The target was a bacterial DOMON-like domain-containing protein.

Target sequence: MLVHKLREFEGLYDDEFQIQAGFSQQDVSYRLEFRLSGPLEKLLIPPKAQAPRFRDELWKRTCFEAFLGNKDSDAYWEFNFSPSRDWAIYRFKSYRERIEIDQLELIDLVIQQERYPGDLILKIDIKPKDLFKVDRVGLTTVLEHASQKTSYWALTHAREKPDFHAPESLIVSNF

Starting minibinder sequence: MTKAEVFKAANLVQRYLDRKGGAKKRKKAEENIKKLKESDNEKARELGEALEKALAEGDPDSQEMLVARMEFIMSDDDQ

Backbone model:
Amino acid sequence: MLVHKLREFEGLYDDEFQIQAGFSQQDVSYRLEFRLSGPLEKLLIPPKAQAPRFRDELWKRTCFEAFLGNKDSDAYWEFNFSPSRDWAIYRFKSYRERIEIDQLELIDLVIQQERYPGDLILKIDIKPKDLFKVDRVGLTTVLEHASQKTSYWALTHAREKPDFHAPESLIVSNF
Amino acid sequence: MTKAEVFKAANLVQRYLDRKGGAKKRKKAEENIKKLKESDNEKARELGEALEKALAEGDPDSQEMLVARMEFIMSDDDQ
């Protein structure tokens, strides 16, 4: 099981917020968990949707993300998870080279959300129709602040600007 | 303890680990660790043990603490 504290790109929010993220590979699925802790009232957090579904551009709001790949390929999946439990799934053949796919034919996804006074938790189960080995993982978060500022959180930041797709920002491990 | 109470107690300990703040704040952190270690929930007790070790070592980024918290989160099927 991968478990890490995410780092904010500029280090400006480390005293106010903490984000923990976990990844594990099960027999037939992948599991992801995100814990955001801090003064949640200072953030803009999408409310729970009545019927969670695919939505584009979830990253424009508070959003949790996972990048799943294999060390033997440049291809990867990007997953976006909203606190609303809406989601997005994208396929890339290489760094930022997106291709069109039918996610409903390839991947089932379930998001559970729990909220407490100082903690927001997402639990995600990803069930691909054809399970593939994952040994490259990126875990990230975009926080939209009530001040209208946006903060970018990741396992590592390798570029001069926030870049969650950067290959050097992914962890390689036997999960 | 309820899940909300566990998170509140653990967060108070984490805040002390992050900021320090003197004897009164340390004592409050130790009181919250005691609550966790006395919980009816096994994973909450394990989190309390990990937080206690992190406190003794002064390590706000303890990997054992991060894992214990995540395991508590994942174990809520018995709540």

All structures and binding changes described here were predicted by computer, not measured at the bench.

The first variant carried A10T, in helix 1 of the binder. The starting design could not be placed reliably on the target, so A10 had no assignable partners. The mutation was disfavored by the calculation, and the starting sequence remained the working design. The variant's placement was also uncertain, leaving no contacts to explain the result.

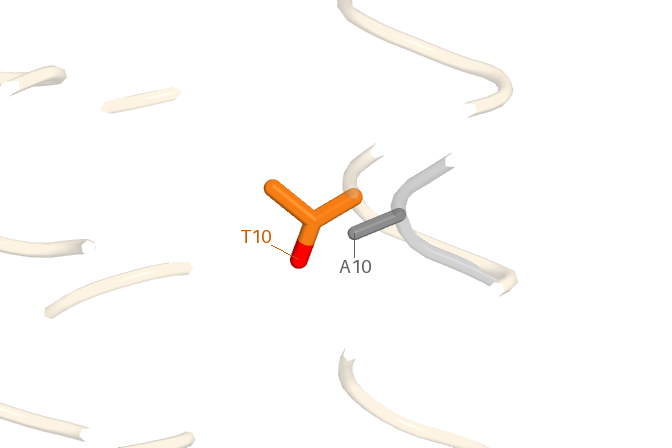
Binder mutation A10T, with the old side chain in gray and the new one in orange; target residues, blue in the close-ups, are too distant to be drawn here. Throughout, dashed lines are the polar contacts of just the one model drawn; the description keeps to bonds found in a majority of the models.

N32S shortened a polar side chain in binder helix 2, where the asparagine likewise had no defined target contacts. The change was predicted to be harmless, but it brought no gain and was not kept. The binder still lacked a dependable position on the target.

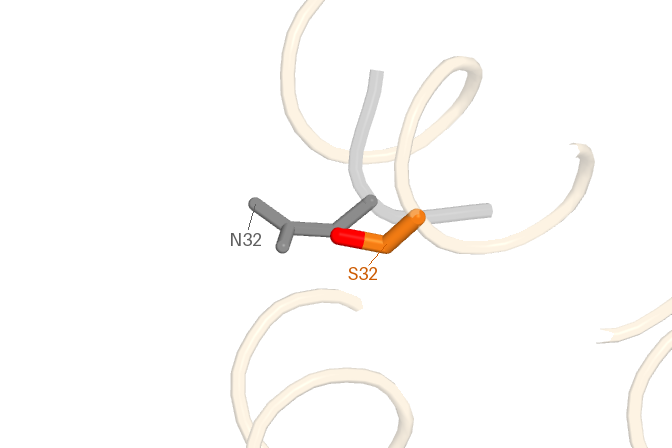
Binder mutation N32S, with no target residue near enough to be drawn.

A10T was then paired with M70F, which exchanged a flexible methionine in helix 4 for a rigid aromatic residue. Neither original residue had established partners. The pair underperformed in silico and was discarded. The complex remained ill defined, and because A10T had been unfavorable alone, the effect of the phenylalanine could not be judged.

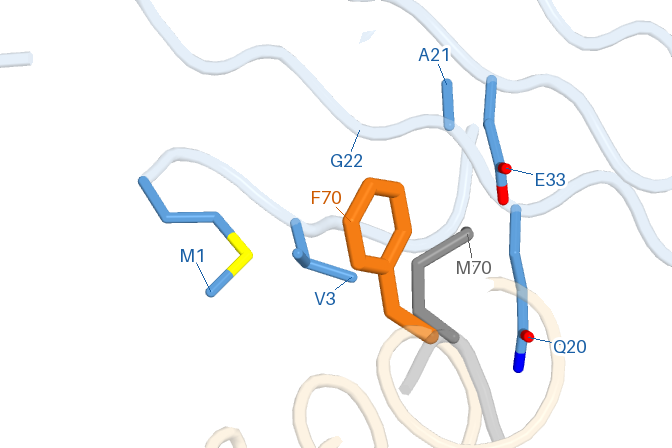
Binder mutation M70F, shown with target M1, V3, Q20, A21, G22 and E33.

R69I replaced a positively charged residue in helix 4, again without assignable contacts, with a branched hydrophobic one. The calculation favored this variant by a wide margin, and it became the working design. The binder now took up a well-defined position, with I69 resting against target Q20 and R35. An arginine in that spot would probably have been repelled by target R35, whereas isoleucine could lie along the hydrocarbon portions of both target side chains without bringing like charges together.

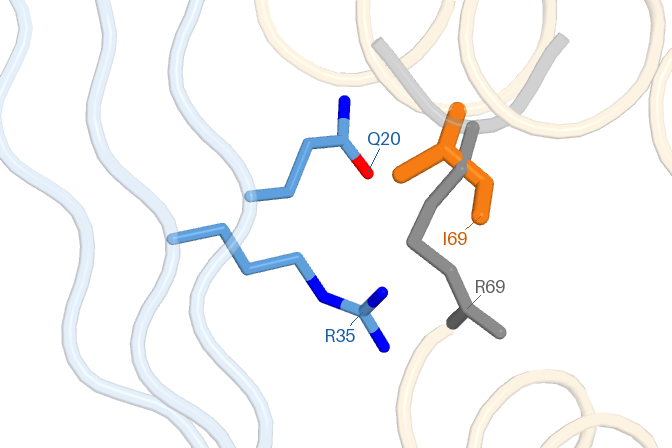
Binder mutation R69I beside target Q20 and R35.

The next variant combined Q14E in helix 1 with I69M in helix 4. Binder Q14 had formed a hydrogen bond to target R35, while I69 had lain against target Q20 and R35. This combination outperformed the working design in silico, and both mutations were carried forward. E14 made a salt bridge with target R35, and M69 stayed in contact with the same arginine, though not with Q20. Elsewhere, binder N11 lost its hydrogen bond to target S37, and binder M70 lost contact with target E33. The new charge pair plausibly outweighed these losses, but the comparison did not separate the two mutations.

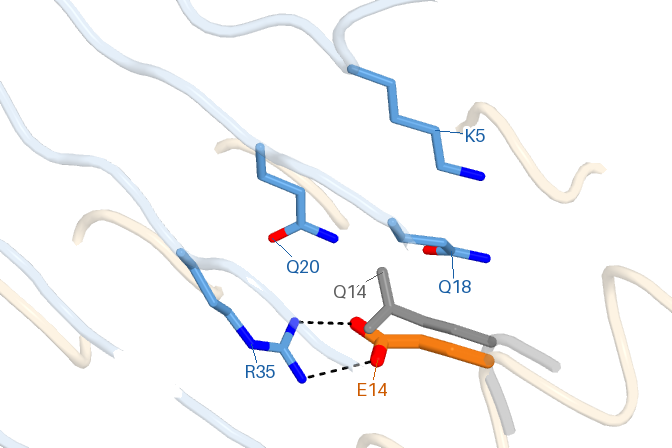
Binder mutation Q14E among target K5, Q18, Q20 and R35.

A10I and R15H were introduced together in helix 1. Binder A10 had only grazed target R35, and R15 had lightly brushed target D15, E16, G38 and P39. The pair was predicted to be harmful and was dropped. I10 made no more than glancing contact with target R35, and H15 found no consistent partner. Binder M70 regained target E33, but binder F7, L66 and M74 lost their contacts with target R35, H4 and M1, respectively. Added bulk at position 10 may have disturbed the fit, or removing a positive charge near the acidic target residues may have cost some attraction.

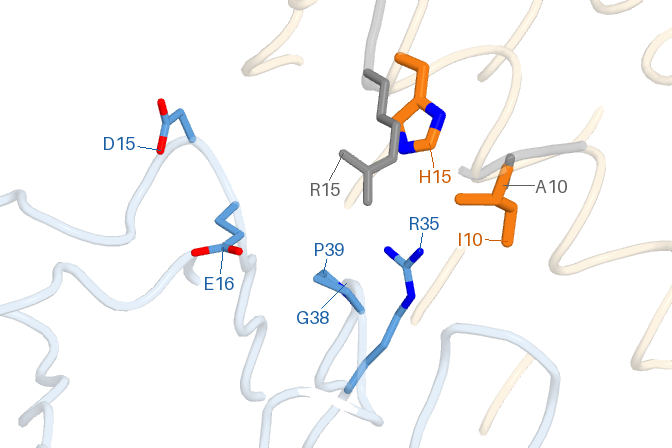
Binder mutations R15H and A10I, with target D15, E16, R35, G38 and P39.

F7Y added a hydroxyl group to a helix 1 ring that sat against target R35, Y116, D119 and I121. The calculation was essentially indifferent, so F7 was retained. Tyrosine kept the contacts with target Y116, D119 and I121 but not that with R35. The aromatic ring common to both residues seemed to supply most of what this site needed.

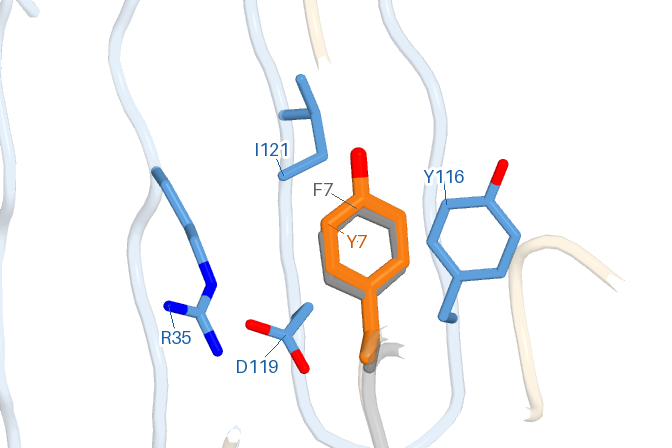
Binder mutation F7Y, with target R35, Y116, D119 and I121.

Q63V altered a helix 4 glutamine that had been hydrogen-bonded to the backbone of target V3. The variant was strongly disfavored by the calculation and was set aside. It could no longer be positioned on the target with any certainty. The short, nonpolar side chain of valine cannot form hydrogen bonds, which suggested that the glutamine's link to this target strand helped hold the binder in register.

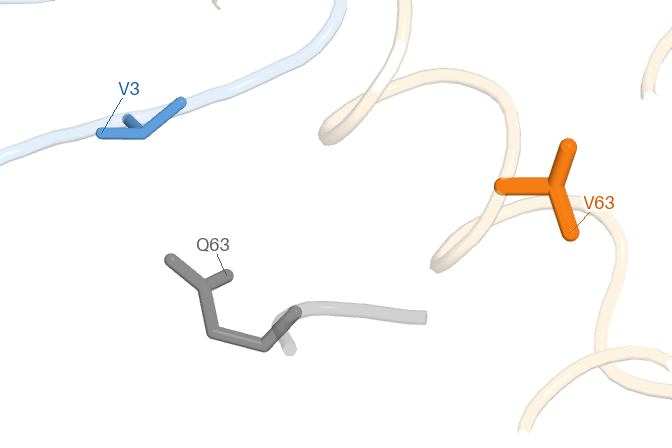
Binder mutation Q63V near target V3, with the variant superimposed on the working design's pose.

Another variant joined F7Y to L66I in helix 4. Binder F7 had contacted target R35, Y116, D119 and I121, and L66 had nestled against target H4, K5 and Q20. In silico, the double mutant underperformed severely, and neither change was kept. The binder shifted on the target: I66 now met target V3 and Q20, while Y7 lay against target Y116 and D119 and hydrogen-bonded to the latter. Binder Q63 and M70 picked up contacts, and binder K3 moved away from the like-charged target K123. However, K3 also lost its salt bridge to target E114, and binder N11 lost its hydrogen bond to target R35. Since F7Y alone had been neutral, the likely cause was L66I, by itself or in combination. Isoleucine branches closer to the backbone than leucine and may not have fitted the same space.

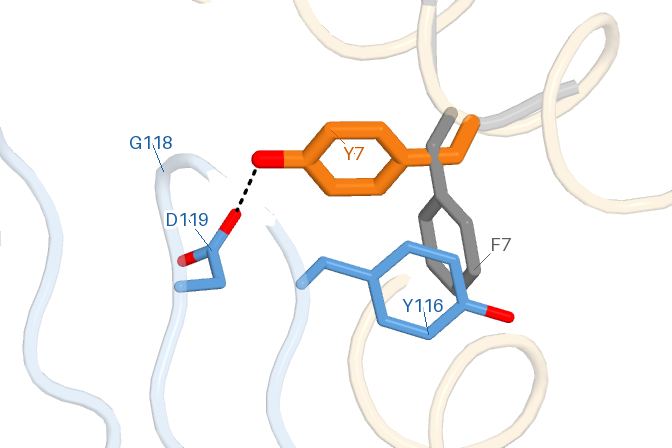
Binder mutation F7Y with target Y116, G118 and D119, the earlier binder being superimposed on the new pose.

L66A and M69E were next made together in helix 4, where L66 had touched target H4, K5 and Q20 and M69 had leaned on target R35. The pair was predicted to be very harmful, and the working design stood. No reliable arrangement of the complex emerged. Glutamate might have seemed a natural partner for target R35, but binder E14 already paired with that residue, and a further negative charge may have been poorly accommodated. Alanine, meanwhile, removed most of the leucine's nonpolar surface. Either mutation could have been responsible.

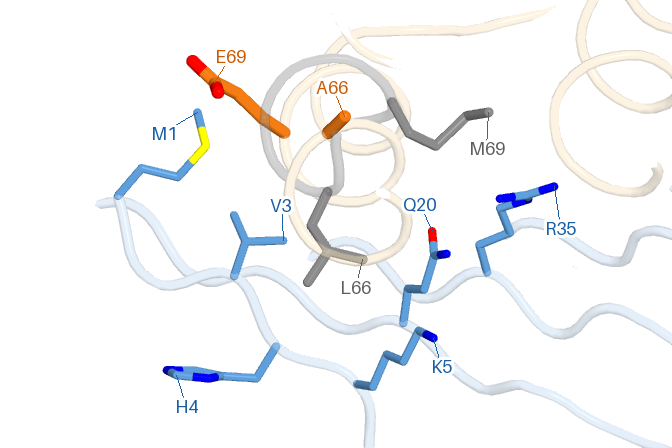
Binder mutations L66A and M69E, superimposed on the working design's pose, with target M1, V3, H4, K5, Q20 and R35.

M74R placed a long, positively charged side chain toward the end of helix 4, where methionine had rested against target M1 and E33. The mutation was favored by the calculation and entered the working design. R74 formed salt bridges with target E33 and D125, hydrogen-bonded to the backbone of target L32 and I124, and lay against target R31, E33 and K123. Binder M70 also recovered its contact with target E33. Arginine's guanidinium group can donate hydrogen bonds in several directions, which probably suited this cluster of carboxylates and backbone carbonyls well enough to offset the nearby positive charge of target R31.

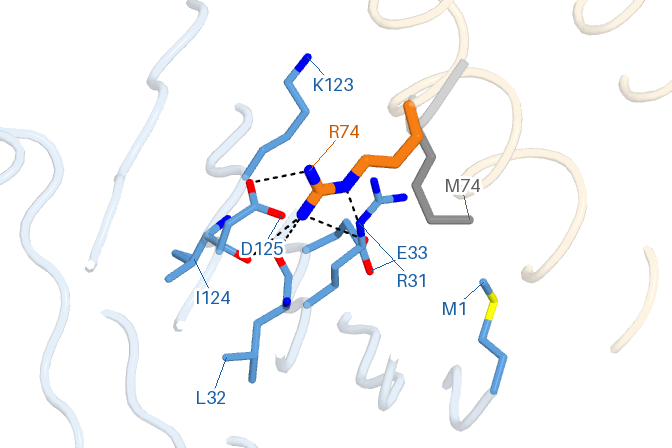
Binder mutation M74R, with target M1, R31, L32, E33, K123, I124 and D125.

A4V enlarged a helix 1 residue that had made only slight contact with target Y116. The variant performed about as well as the working design in silico and was not adopted. V4 settled against target Y116 and P117, while binder L66 lost contact with target K5. The gain and loss may have cancelled, or both may have mattered little.

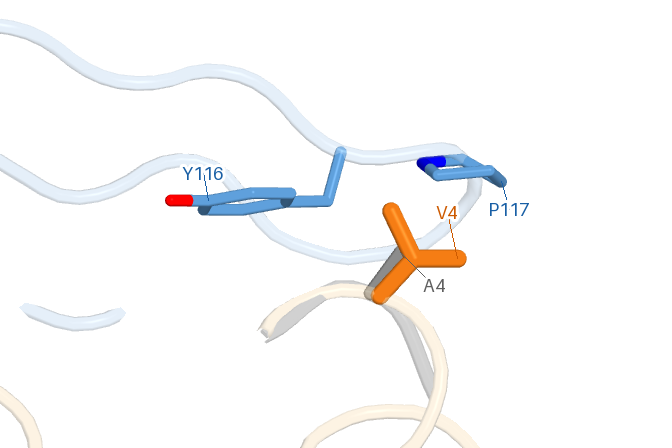
Binder mutation A4V beside target Y116 and P117.

F7Y was tried again, now in the design containing R74, where F7 still touched target R35, Y116, D119 and I121. It was predicted to be neither helpful nor harmful, and phenylalanine stayed. Y7 preserved all of these contacts, and binder R19 came to rest against target D15. Once more the hydroxyl appeared to add little to what the ring provided.

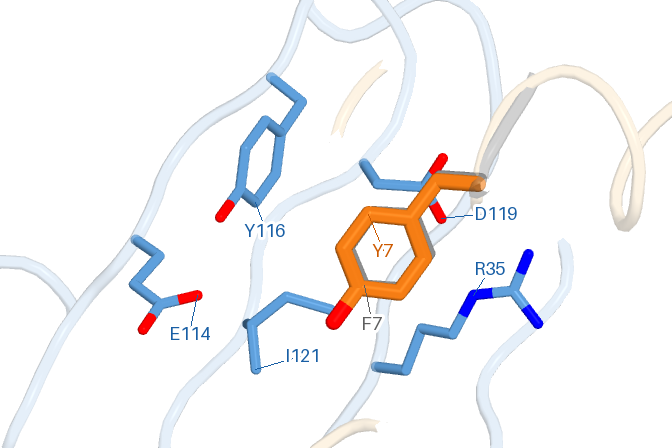
Binder mutation F7Y, with target R35, E114, Y116, D119 and I121.

R19H changed a helix 1 arginine that had just reached target D15. The calculation showed no real preference, so R19 was left in place. Histidine made fuller contact with target D15, while binder L66 lost its contact with target K5. As at position 4, closer packing at a marginal site apparently counted for little.

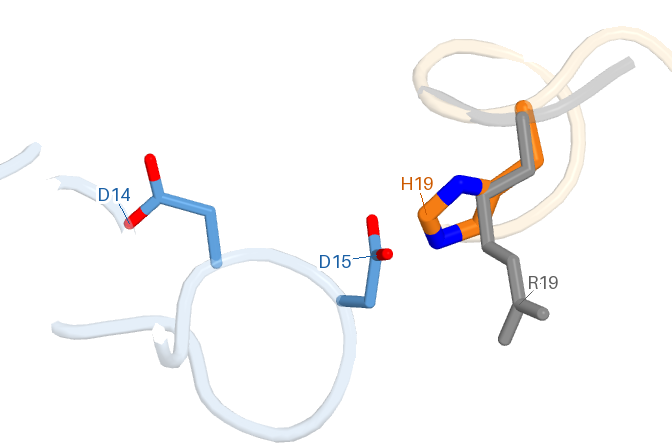
Binder mutation R19H near target D14 and D15.

E14T put a short, uncharged residue in place of the helix 1 glutamate, which had a hydrogen bond to target Q20 and a salt bridge to target R35. This variant underperformed in silico and was rejected. T14 made neither interaction and merely skimmed target Q18, although a salt bridge appeared elsewhere between binder D78 and target R31. Threonine presumably lacked both the reach and the charge needed at position 14.

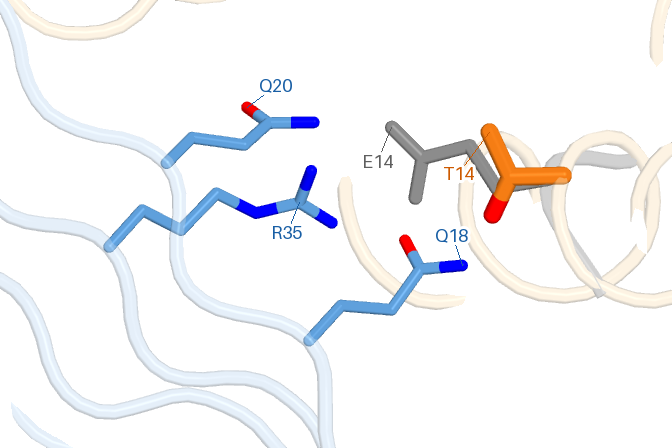
Binder mutation E14T, with target Q18, Q20 and R35.

I73G and R74F changed adjacent residues in helix 4. Binder I73 had fitted against target R35, I121 and K123, and R74 had held salt bridges to target E33 and D125 along with hydrogen bonds to the backbone of target L32 and I124. The calculation heavily disfavored the pair, which was not retained. The binder's position became too uncertain to assign contacts. Glycine removes side-chain packing and tends to destabilize helices, while phenylalanine cannot reproduce arginine's polar bonds, so either or both may have contributed.

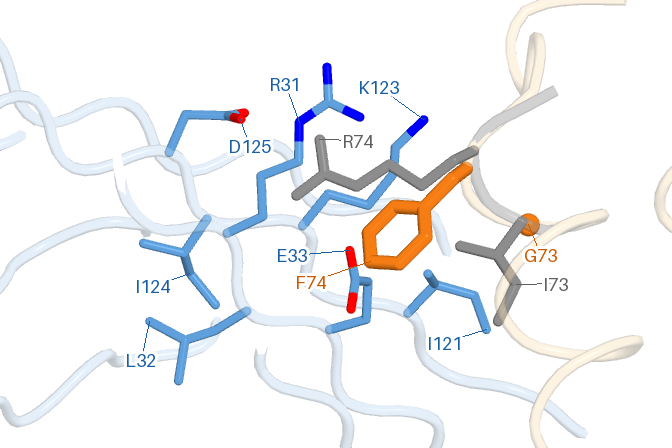
Binder mutations R74F and I73G, superimposed on the working design's pose, with target R31, L32, E33, I121, K123, I124 and D125.

R74Q substituted a neutral amide for the arginine that had bridged target E33 and D125 and bonded to the neighboring target backbone. The mutation was predicted to be harmful, so R74 was kept. Q74 still lay against target R31 and E33 and hydrogen-bonded to E33, but the salt bridges and backbone bonds were gone. Polarity alone thus seemed insufficient, even with the like-charge pairing at target R31 removed.

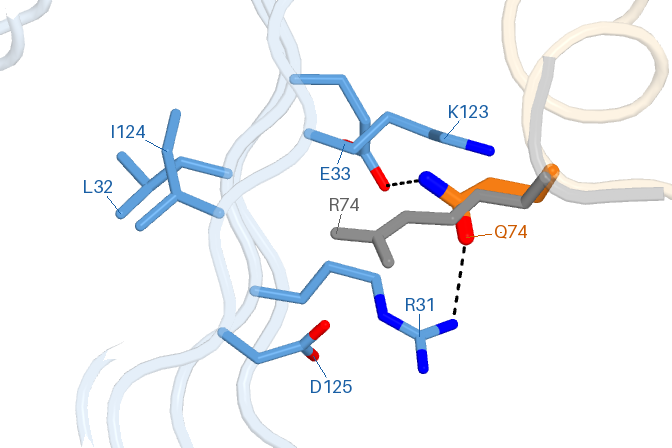
Binder mutation R74Q, with target R31, L32, E33, K123, I124 and D125.

The best design overall carried Q14E, R69M (reached by way of R69I) and M74R. It far outperformed the starting design in silico, and its interface was predicted with confidence.

Final minibinder sequence: MTKAEVFKAANLVERYLDRKGGAKKRKKAEENIKKLKESDNEKARELGEALEKALAEGDPDSQEMLVAMMEFIRSDDDQ

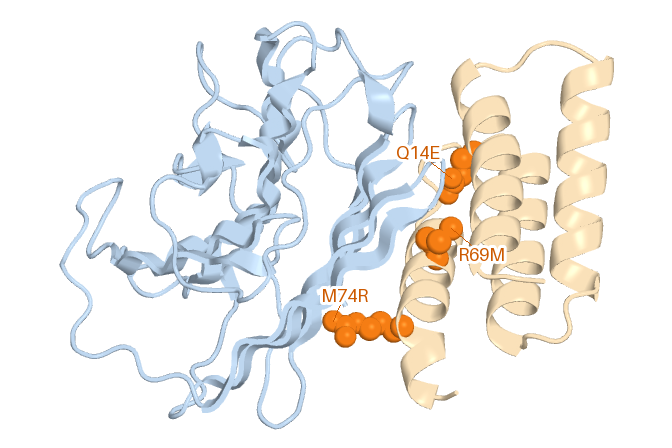
The whole final complex, with the target in pale blue, the binder in pale orange and the side chains that differ from the start as orange spheres.

Taken together, the predictions favored a binder that laid helices 1 and 4 across the target's strands and surrounded target R35. Around that residue they favored glutamate at binder position 14 and a nonpolar side chain, isoleucine or methionine, at 69. Binder I73, the hydrogen-bonding N11 and an aromatic ring at 7, where phenylalanine and tyrosine served about equally, completed the patch. Along helix 4, the preferred residues were glutamine at 63 for the backbone of target V3, leucine at 66 against target V3, H4, K5 and Q20, and arginine at 74 for target E33 and D125. In the final model, binder V67 and M70 added nonpolar contact, and salt bridges joined binder K3 to target E114, binder D18 and D61 to target K5, and binder D76 and D77 to target K123, although none of these was tested individually.

The calculations argued against arginine at binder position 69, valine at 63, threonine at 10 or 14, and methionine or glutamine at 74. Variants that reshaped L66 or removed the side chain of I73 were strongly disfavored, though each also carried a second mutation. Extra contact at positions 4 and 19 brought no predicted benefit. What the predictions rewarded was nonpolar packing beside target R35, supported by side chains with the length and charge to reach their polar partners.